# Swapping residues on a minibinder for a GNAT-family acetyltransferase

The surface this binder covers is made of short helices, the loops beside them and a tyrosine from a strand, mixing acidic side chains with aromatic and other nonpolar ones. It belongs to a GNAT-family acetyltransferase from Eubacteriales, possibly one domain of a larger protein. The binder is a 75-residue helical miniprotein.

Target sequence: MADQIAFTEDRDQILPLWSRVFGDSKEDIDFFLDNCKHKSCLGYFSDGVLVSMLFLVECSYCNQIGAYLYAVCTDKAYRGRGCVSRLIEEAKNTDHVFLWLIPANDSLFDFYARFGFQKKLYSDRKYAEHIVFSQKKDILAYLYEGSEYEFPVGMIYSRRNFPSGGTGLFELK

Starting binder: MSIKEQISFVKALIMSTKRDYRRLVHQAKEIIEDDGDSPESIAKLEKLAKRMEKAAKILAKYQEKLAALEKEEAQ

Modelled complex:
């Protein structure tokens, strides 16, 4: 068994996996890889082949540094094997104080809740605390996923007790 | 934001909306390949079609906003 989890910068493996799972063009993927700063990729390798991944994009919340989980995916042939669950557990072992994400659809909320993403983040200005990225607005627009959601709902995991709060995405309109 | 910054931002929204549309097309192709004639698959395809229609409306809105900004910049 040659399964391994490691950080990777290998575009030659990242691009095909991303394209197969999401259908994004090379230009779309390269835009993210070239322009999004303060990020890393955790990869799940089976016999040296990248079959599942997620990106950790640095951000802050409640004056703590954490990560936004982005482009979470598993090759179709490897789904149902727990690859994403193992990647998330490895992400929890990083120095990031919290992790957060926006589920792509309603069916994924229960899935992420099982990994400890229990608190919600909302696209509403009323909250005292909001997610903040150190990215230009064009990258923030690109990180926004939610053609289905006018006001996306995020989920946050932390070993500390953070309050519910805002995503900060309300400014993207 | 300056006009140039607003233009850059709206262009990014256009690009991300086009990507979202392409992702919906990709998902539909996968459903058809797996089992496109079951009642469950048909229901999923109907939801995807509604999302594609919404994405097209959003794209048109951003394209209209971009045209207005470019006209303002030219003045």
């Amino acid at each position: 068994m040659a399964d391994q989890i490691a950080f990777t910068e290998d575009r030659d493996q990242i691009l095909p996996l991303w394209s197969r799972v999401f259908g994004d063009s090379k230009e779309d993927i390269d835009f993210f890889l070239d322009n999004c700063k303060h990020k890393s990729c955790l990869g799940y390798f089976s016999d040296g082949v990248l079959v599942s991944m997620l990106f950790l994009v640095e951000c802050s919340y409640c004056n703590q540094i954490g990560a936004y989980l982005y482009a979470v995916c598993t090759d179709k042939a490897y789904r149902g094997r727990g690859c994403v669950s193992r990647l998330i557990e490895e992400a929890k072992n990083t120095d990031h104080v919290f992790l957060w994400l926006i589920p792509a659809n309603d069916s994924l909320f229960d899935f992420y809740a099982r990994f400890g993403f229990q608190k919600k983040l909302y696209s509403d200005r009323k909250y005292a605390e909001h997610i903040v990225f150190s990215q230009k607005k064009d990258i923030l627009a690109y990180l926004y996923e939610g053609s289905e959601y006018e006001f996306p709902v995020g989920m946050i995991y932390s070993r500390r007790n953070f309050p519910s709060g805002g995503t900060g995405l309300f400014e993207l309109k | 934001m300056s006009i140039k910054e607003q233009i850059s931002f709206v262009k990014a929204l256009i690009m991300s909306t086009k990507r979202d549309y392409r992702r919906l097309v990709h998902q539909a192709k996968e459903i058809i390949e797996d089992d496109g004639d079951s009642p469950e698959s048909i229901a999923k395809l109907e939801k995807l079609a509604k999302r594609m229609e919404k994405a097209a409306k959003i794209l048109a809105k951003y394209q209209e906003k971009l045209a207005a900004l470019e006209k303002e910049e030219a003045q």

Every structure and every effect on binding here comes from computation, with no experiment behind it. Each trial is built on the current lead, the best design so far, and compared with it. Swaps are always in the binder, and target residues are labelled as such.

## Trial 1: F9Y+K54F

F9, on the binder's first helix, rests against target K137, A141 and L172. K54, on the second, hydrogen-bonds to the backbone of target E148. The predicted hold is neither tighter nor looser, so the starting design stays.

Y9 keeps the same neighbours. F54 trades the hydrogen bond for packing on target Y149, and binder R51 loses its salt bridge to target E148. Either these second-helix contacts matter little, or gains and losses cancel.

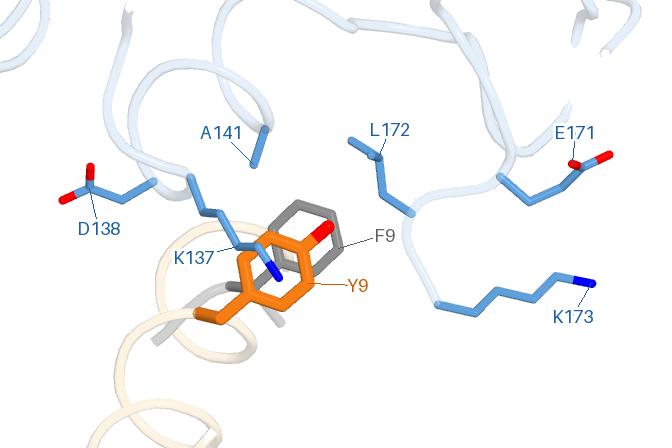
F9Y near target K137, A141 and L172, with the old side chain gray, the new one orange and target residues blue. These views use one predicted model apiece and draw its polar contacts as dashes; a bond that most other predictions lack is treated as absent in the text.

## Trial 2: R19N+R23L+R51N

On the first helix, R19 lies against target D24, D28 and Y142, hydrogen-bonding to target Y70 and the Y142 backbone. R23 touches target F22 and forms salt bridges with target D24 and E145, while R51 pairs with target E148. The current lead is by far the better predicted binder of the two.

The variant cannot be placed reliably on the target. Stripping positive charge from opposite an acidic surface is the likely cause, though no single arginine can be blamed.

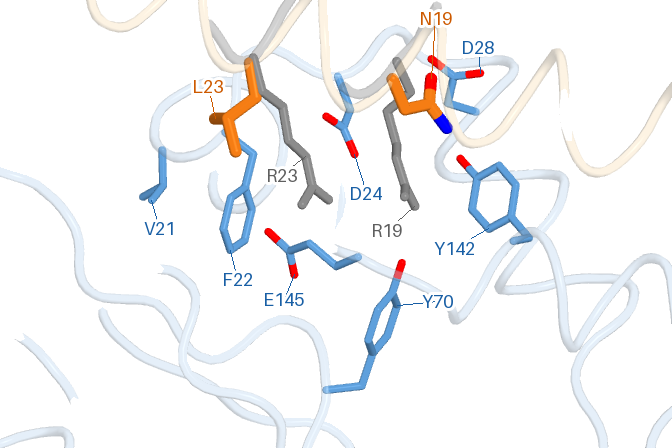
R19N+R23L, with the variant laid onto the earlier design's pose, near target D24, D28, Y70, Y142 and E145.

## Trial 3: R22K+I58T

R22, on the first helix, forms a salt bridge with target D28, and I58, on the second, grazes target S147. The pair appears neutral for predicted binding and is not kept.

K22 preserves the salt bridge, suggesting that either positive side chain serves here. T58 makes no lasting contact, but there was little to lose.

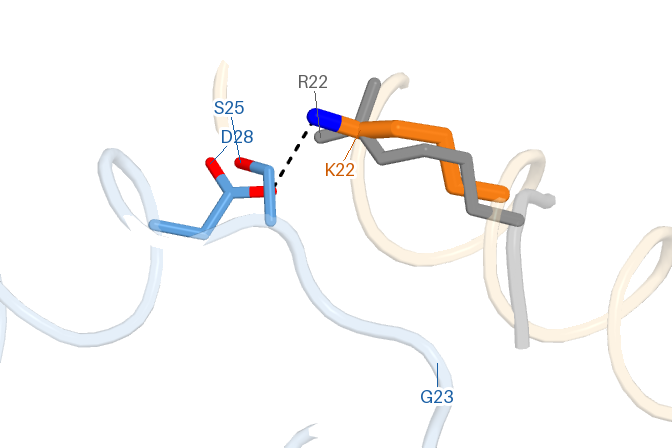
R22K beside target G23, S25 and D28.

## Trial 4: D34N+Y62R

D34, late in the first helix, pairs with target K76. Y62, on the second, only brushes target K173. These swaps are predicted to be neutral for binding, leaving the lead unchanged.

N34 replaces the salt bridge with a hydrogen bond to the same lysine, so a polar partner seems sufficient. R62 finds no steady partner.

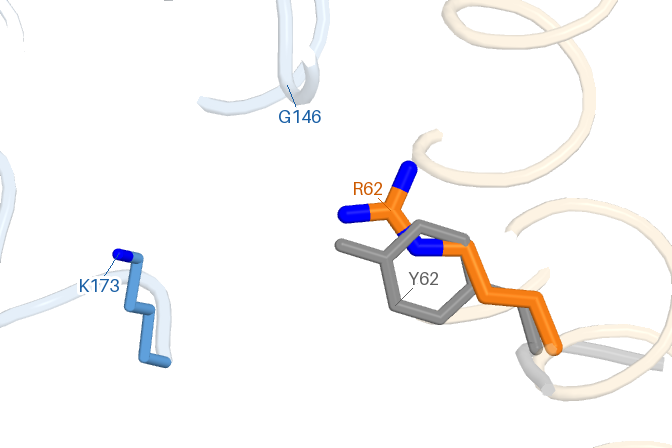
Y62R near target G146 and K173.

## Trial 5: F9L+A12L+R23T

F9 sits on target K137, A141 and L172, nearby A12 touches target D138, and R23 bridges target D24 and E145. The variant's affinity is estimated to be far below the current lead's.

No dependable binding pose emerges. Losing the aromatic ring, crowding position 12 and removing the charge at 23 are all plausible causes that this trial cannot separate.

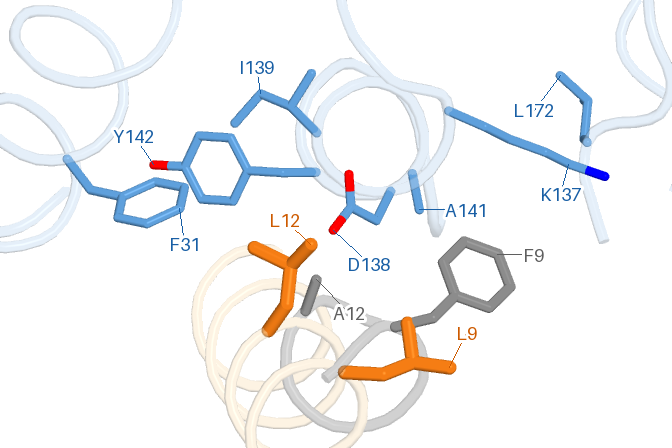
F9L+A12L near target K137, D138, A141, Y142 and L172.

## Trial 6: R19T+D20R+D34N

R19 hydrogen-bonds to target Y70 and Y142, its neighbour D20 touches target S147, and D34 pairs with target K76. With these swaps introduced, predicted affinity falls sharply, and the lead stays.

T19 manages only a hydrogen bond to target D28, and the new R20 skims the target loop from Y144 to S147. N34 behaves as in trial 4, which points to the other swaps. Threonine is probably too short to reach the tyrosines, and an arginine next door does not take over.

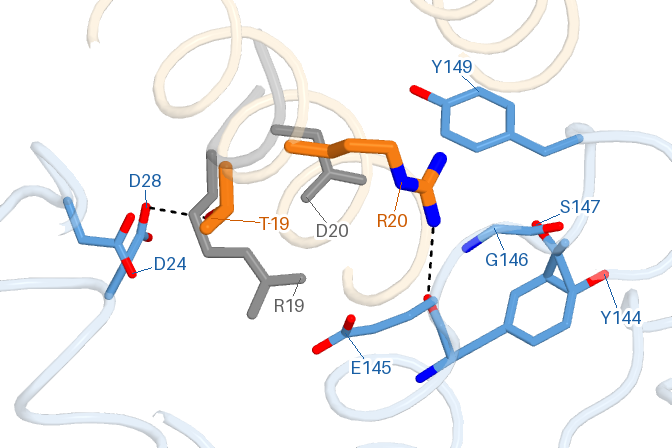
R19T+D20R near target D24, D28, E145 and S147.

## Trial 7: S16A+M52Y

S16, on the first helix, packs against target Y142, while M52, on the second, has no regular target contact. The predicted hold is tighter, and this variant becomes the current lead.

A16 still meets target Y142, and Y52 stays off the interface. Elsewhere, binder S8 gains a hydrogen bond to target D138, and R22 now touches target S25. Alanine favors helices and may suit an aromatic neighbour better than serine does, but the contacts do not reveal which swap helps.

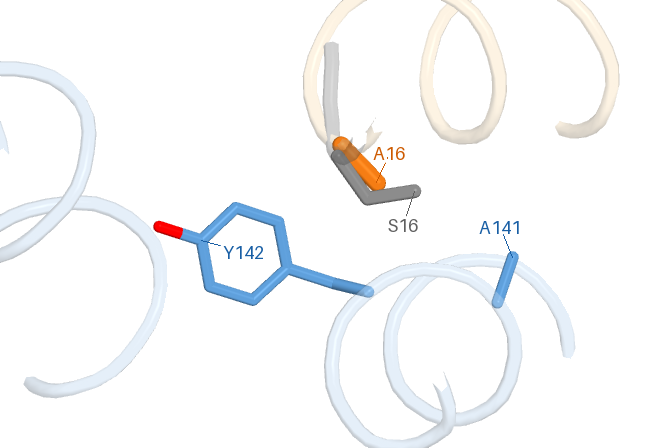
S16A beside target A141 and Y142.

## Trial 8: A12G+M15I+D20T

All three sit on the first helix. A12 touches target D138, M15 lies against target F31 and Y142, and D20 now just brushes target E145. The variant is the better predicted binder and takes over as the current lead, carrying the trial 7 swaps with it.

G12 makes only glancing contact, I15 keeps both aromatic partners, and T20 hydrogen-bonds to target E145. Binder R19 adds a hydrogen bond to the target Y142 side chain, E5 meets target K137, S8 shifts its bond to the target D138 backbone, and R22 leaves target S25.

Replacing an acid beside a glutamate plausibly relieves repulsion, and glycine may let the helix settle closer. The credit belongs to the set.

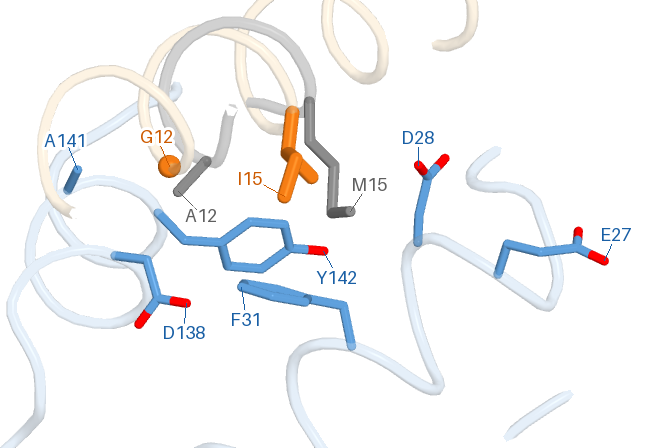
A12G+M15I near target F31, D138, A141 and Y142.

## Trial 9: F9Y+R19K+D37T

F9 still rests on target K137, A141 and L172. In this lead, R19 hydrogen-bonds to target Y70 and to the side chain and backbone of target Y142, and forms a salt bridge with target E145. D37, in the loop between the helices, is off the interface. The combination appears to compromise predicted binding and is dropped.

Y9 adds a hydrogen bond to the target L172 backbone, and T37 remains clear of the target. K19 still lies against target D24, D28 and Y142, but loses the hydrogen bonds and salt bridge, which likely outweighs that gain.

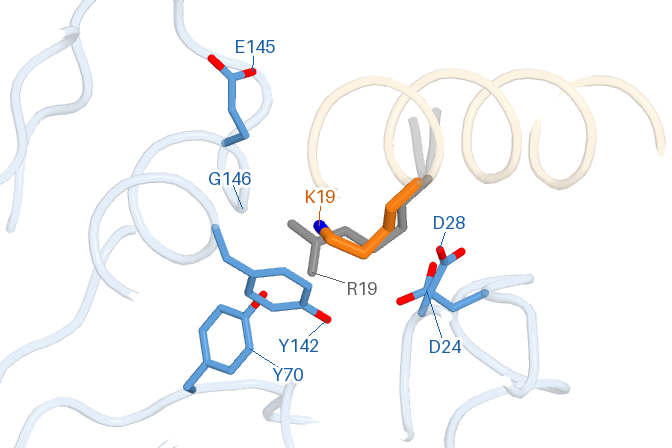
R19K among target D24, D28, Y70, Y142 and E145.

## Trial 10: F9Y+R19K+P39K

The swaps at F9 and R19 return, joined by one at P39, a second-helix residue with no steady target contact. The set is predicted to be unfavorable for binding, so the lead holds.

Y9 bonds to the target E171 backbone, and K39 engages nothing. This time K19 keeps the links to target Y70 and E145, yet still lacks the hydrogen bonds to target Y142. Charge alone seems insufficient.

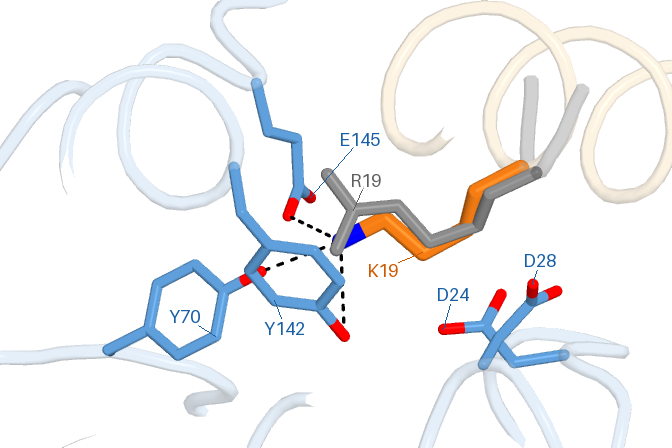
R19K with target Y70, Y142 and E145.

## Trial 11: F9Y+R19K

Here only F9, against target A141 and its neighbours, and R19, bonded to the target tyrosines and E145, change. Estimated affinity is lower than the current lead's, and the pair is not kept.

Y9 again bonds to the target E171 backbone and also reaches target F170. K19 bonds to target Y70 but not Y142, and loses the salt bridge. The loss evidently needs neither D37T nor P39K.

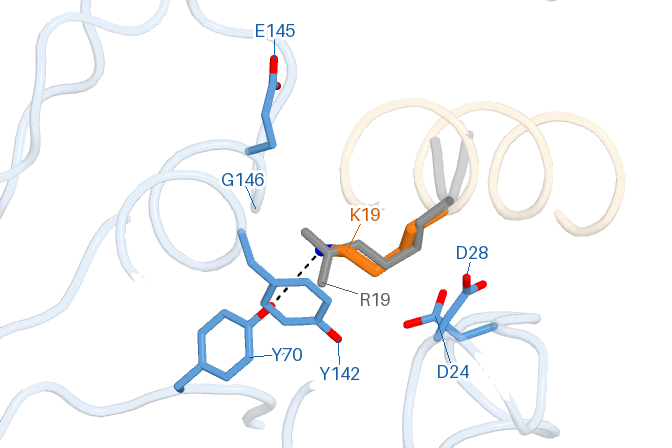
R19K near target D24, D28, Y70 and Y142.

## Trial 12: E5D+R19K

E5, early in the first helix, touches target K137, and R19 links target Y70, Y142 and E145. With these swaps, predicted affinity drops and the lead stays.

D5 keeps its contact, while K19 again bonds only to target Y70. R19K is never tested alone, but it now accompanies a loss without F9Y, and every version lacks the hydrogen bonds to target Y142. Arginine's broad guanidinium group can probably bridge partners that lysine's single amine cannot.

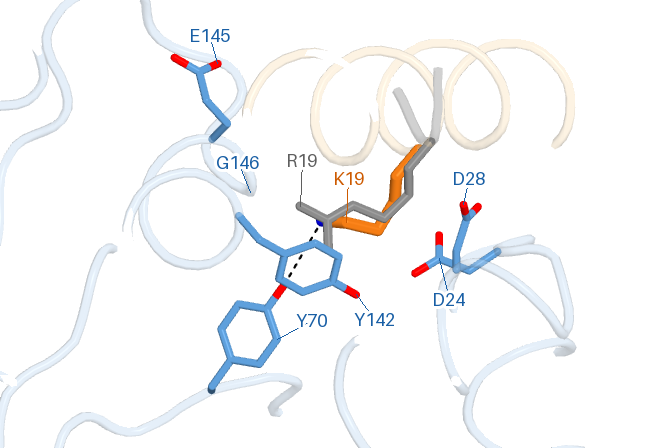
R19K surrounded by target D24, D28, Y70, Y142 and E145.

## Trial 13: L13R+R22L+D34N

L13, on the first helix, packs against target A141, while R22 and D34 form salt bridges with target D28 and K76, respectively. The predicted hold is much looser, so the variant is dropped.

R13 and L22 make no stable contacts, and N34 hardly reaches target K76. The binder shifts, with I15 leaving target F31 and second-helix K54 and K61 meeting target E148 and E150. Putting charge on a nonpolar spot while removing it opposite an acid likely unseats the first helix.

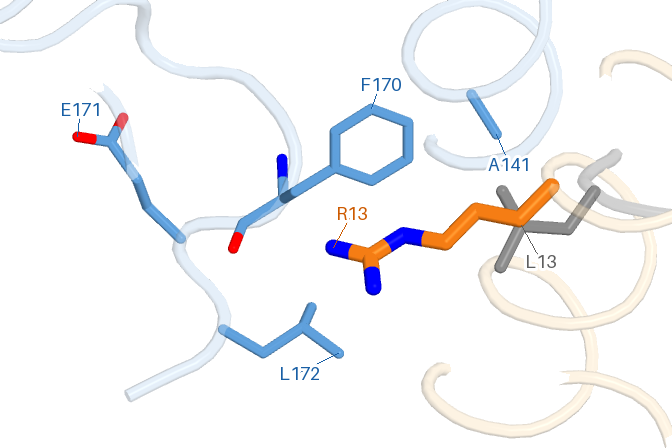
L13R near target A141, F170 and L172.

## Trial 14: F9E+R23I+H26Y

F9 covers target K137, A141 and L172, and R23 touches target F22 and pairs with target D24. H26, a turn further along, lies against target F22 and G23 and hydrogen-bonds to the backbone of target R20 and V21. The current lead is much the better predicted binder.

The variant has no trustworthy pose. Glutamate is a poor match for a largely nonpolar patch, isoleucine cannot form a salt bridge, and tyrosine may be too long for histidine's spot. Any of these could be responsible.

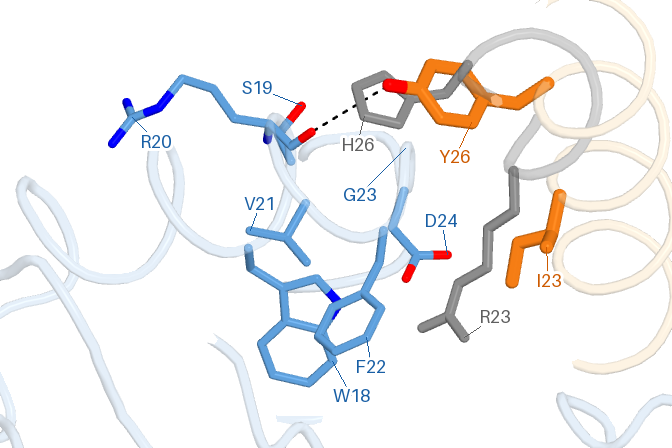
R23I+H26Y beside target R20, V21, F22, G23 and D24.

## Trial 15: I15F+R19L+E30R

I15 packs on target F31 and Y142, R19 links target Y70, Y142 and E145, and E30, also on the first helix, grazes target R20. The set appears to compromise predicted binding severely and is not kept.

Again the binder cannot be placed with confidence. Leucine offers none of arginine's polar bonds, consistent with the other losses at position 19. A bulkier F15, or R30 facing a target arginine, could also contribute.

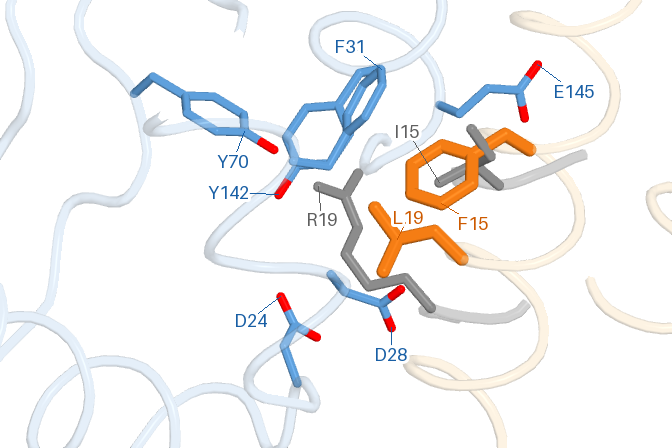
I15F+R19L near target D28, F31, Y70, Y142 and E145.

## What this target wants from a binder

The best design is the trial 8 variant, carrying A12G+M15I+S16A+D20T+M52Y. It is predicted to bind better than the start, with a confidently modelled interface.

Final binder: MSIKEQISFVKGLIIATKRTYRRLVHQAKEIIEDDGDSPESIAKLEKLAKRYEKAAKILAKYQEKLAALEKEEAQ

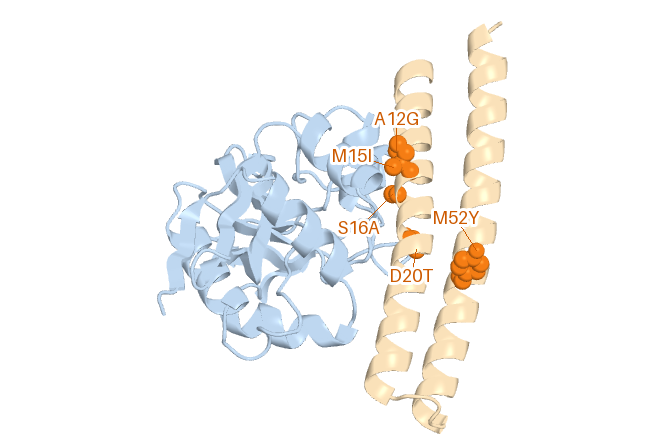
The final complex, with the target pale blue, the binder pale orange and side chains that differ from the start as orange spheres.

The predictions favor an interface carried by the binder's first helix. The strongest case is for arginine at 19, reaching target Y70, Y142 and E145, since every variant replacing it fares worse, even with lysine. They also favor positive charge at 22 and 23 opposite target D28 and D24, with lysine acceptable at 22. H26 against the target backbone and a polar residue at 34 facing target K76 complete that end.

Toward the other end, the favored pattern is an aromatic ring at 9, nonpolar L13 and I15 against target A141 and F31, and small residues at 12 and 16. Neutral, hydrogen-bonding T20 suits target E145. Because the swaps come in groups, these individual preferences remain inferences.

The predictions argue against removing the positive charges that face the acidic patch, putting charge at 9 or 13, and, more tentatively, adding bulk at 12, 15 or 26.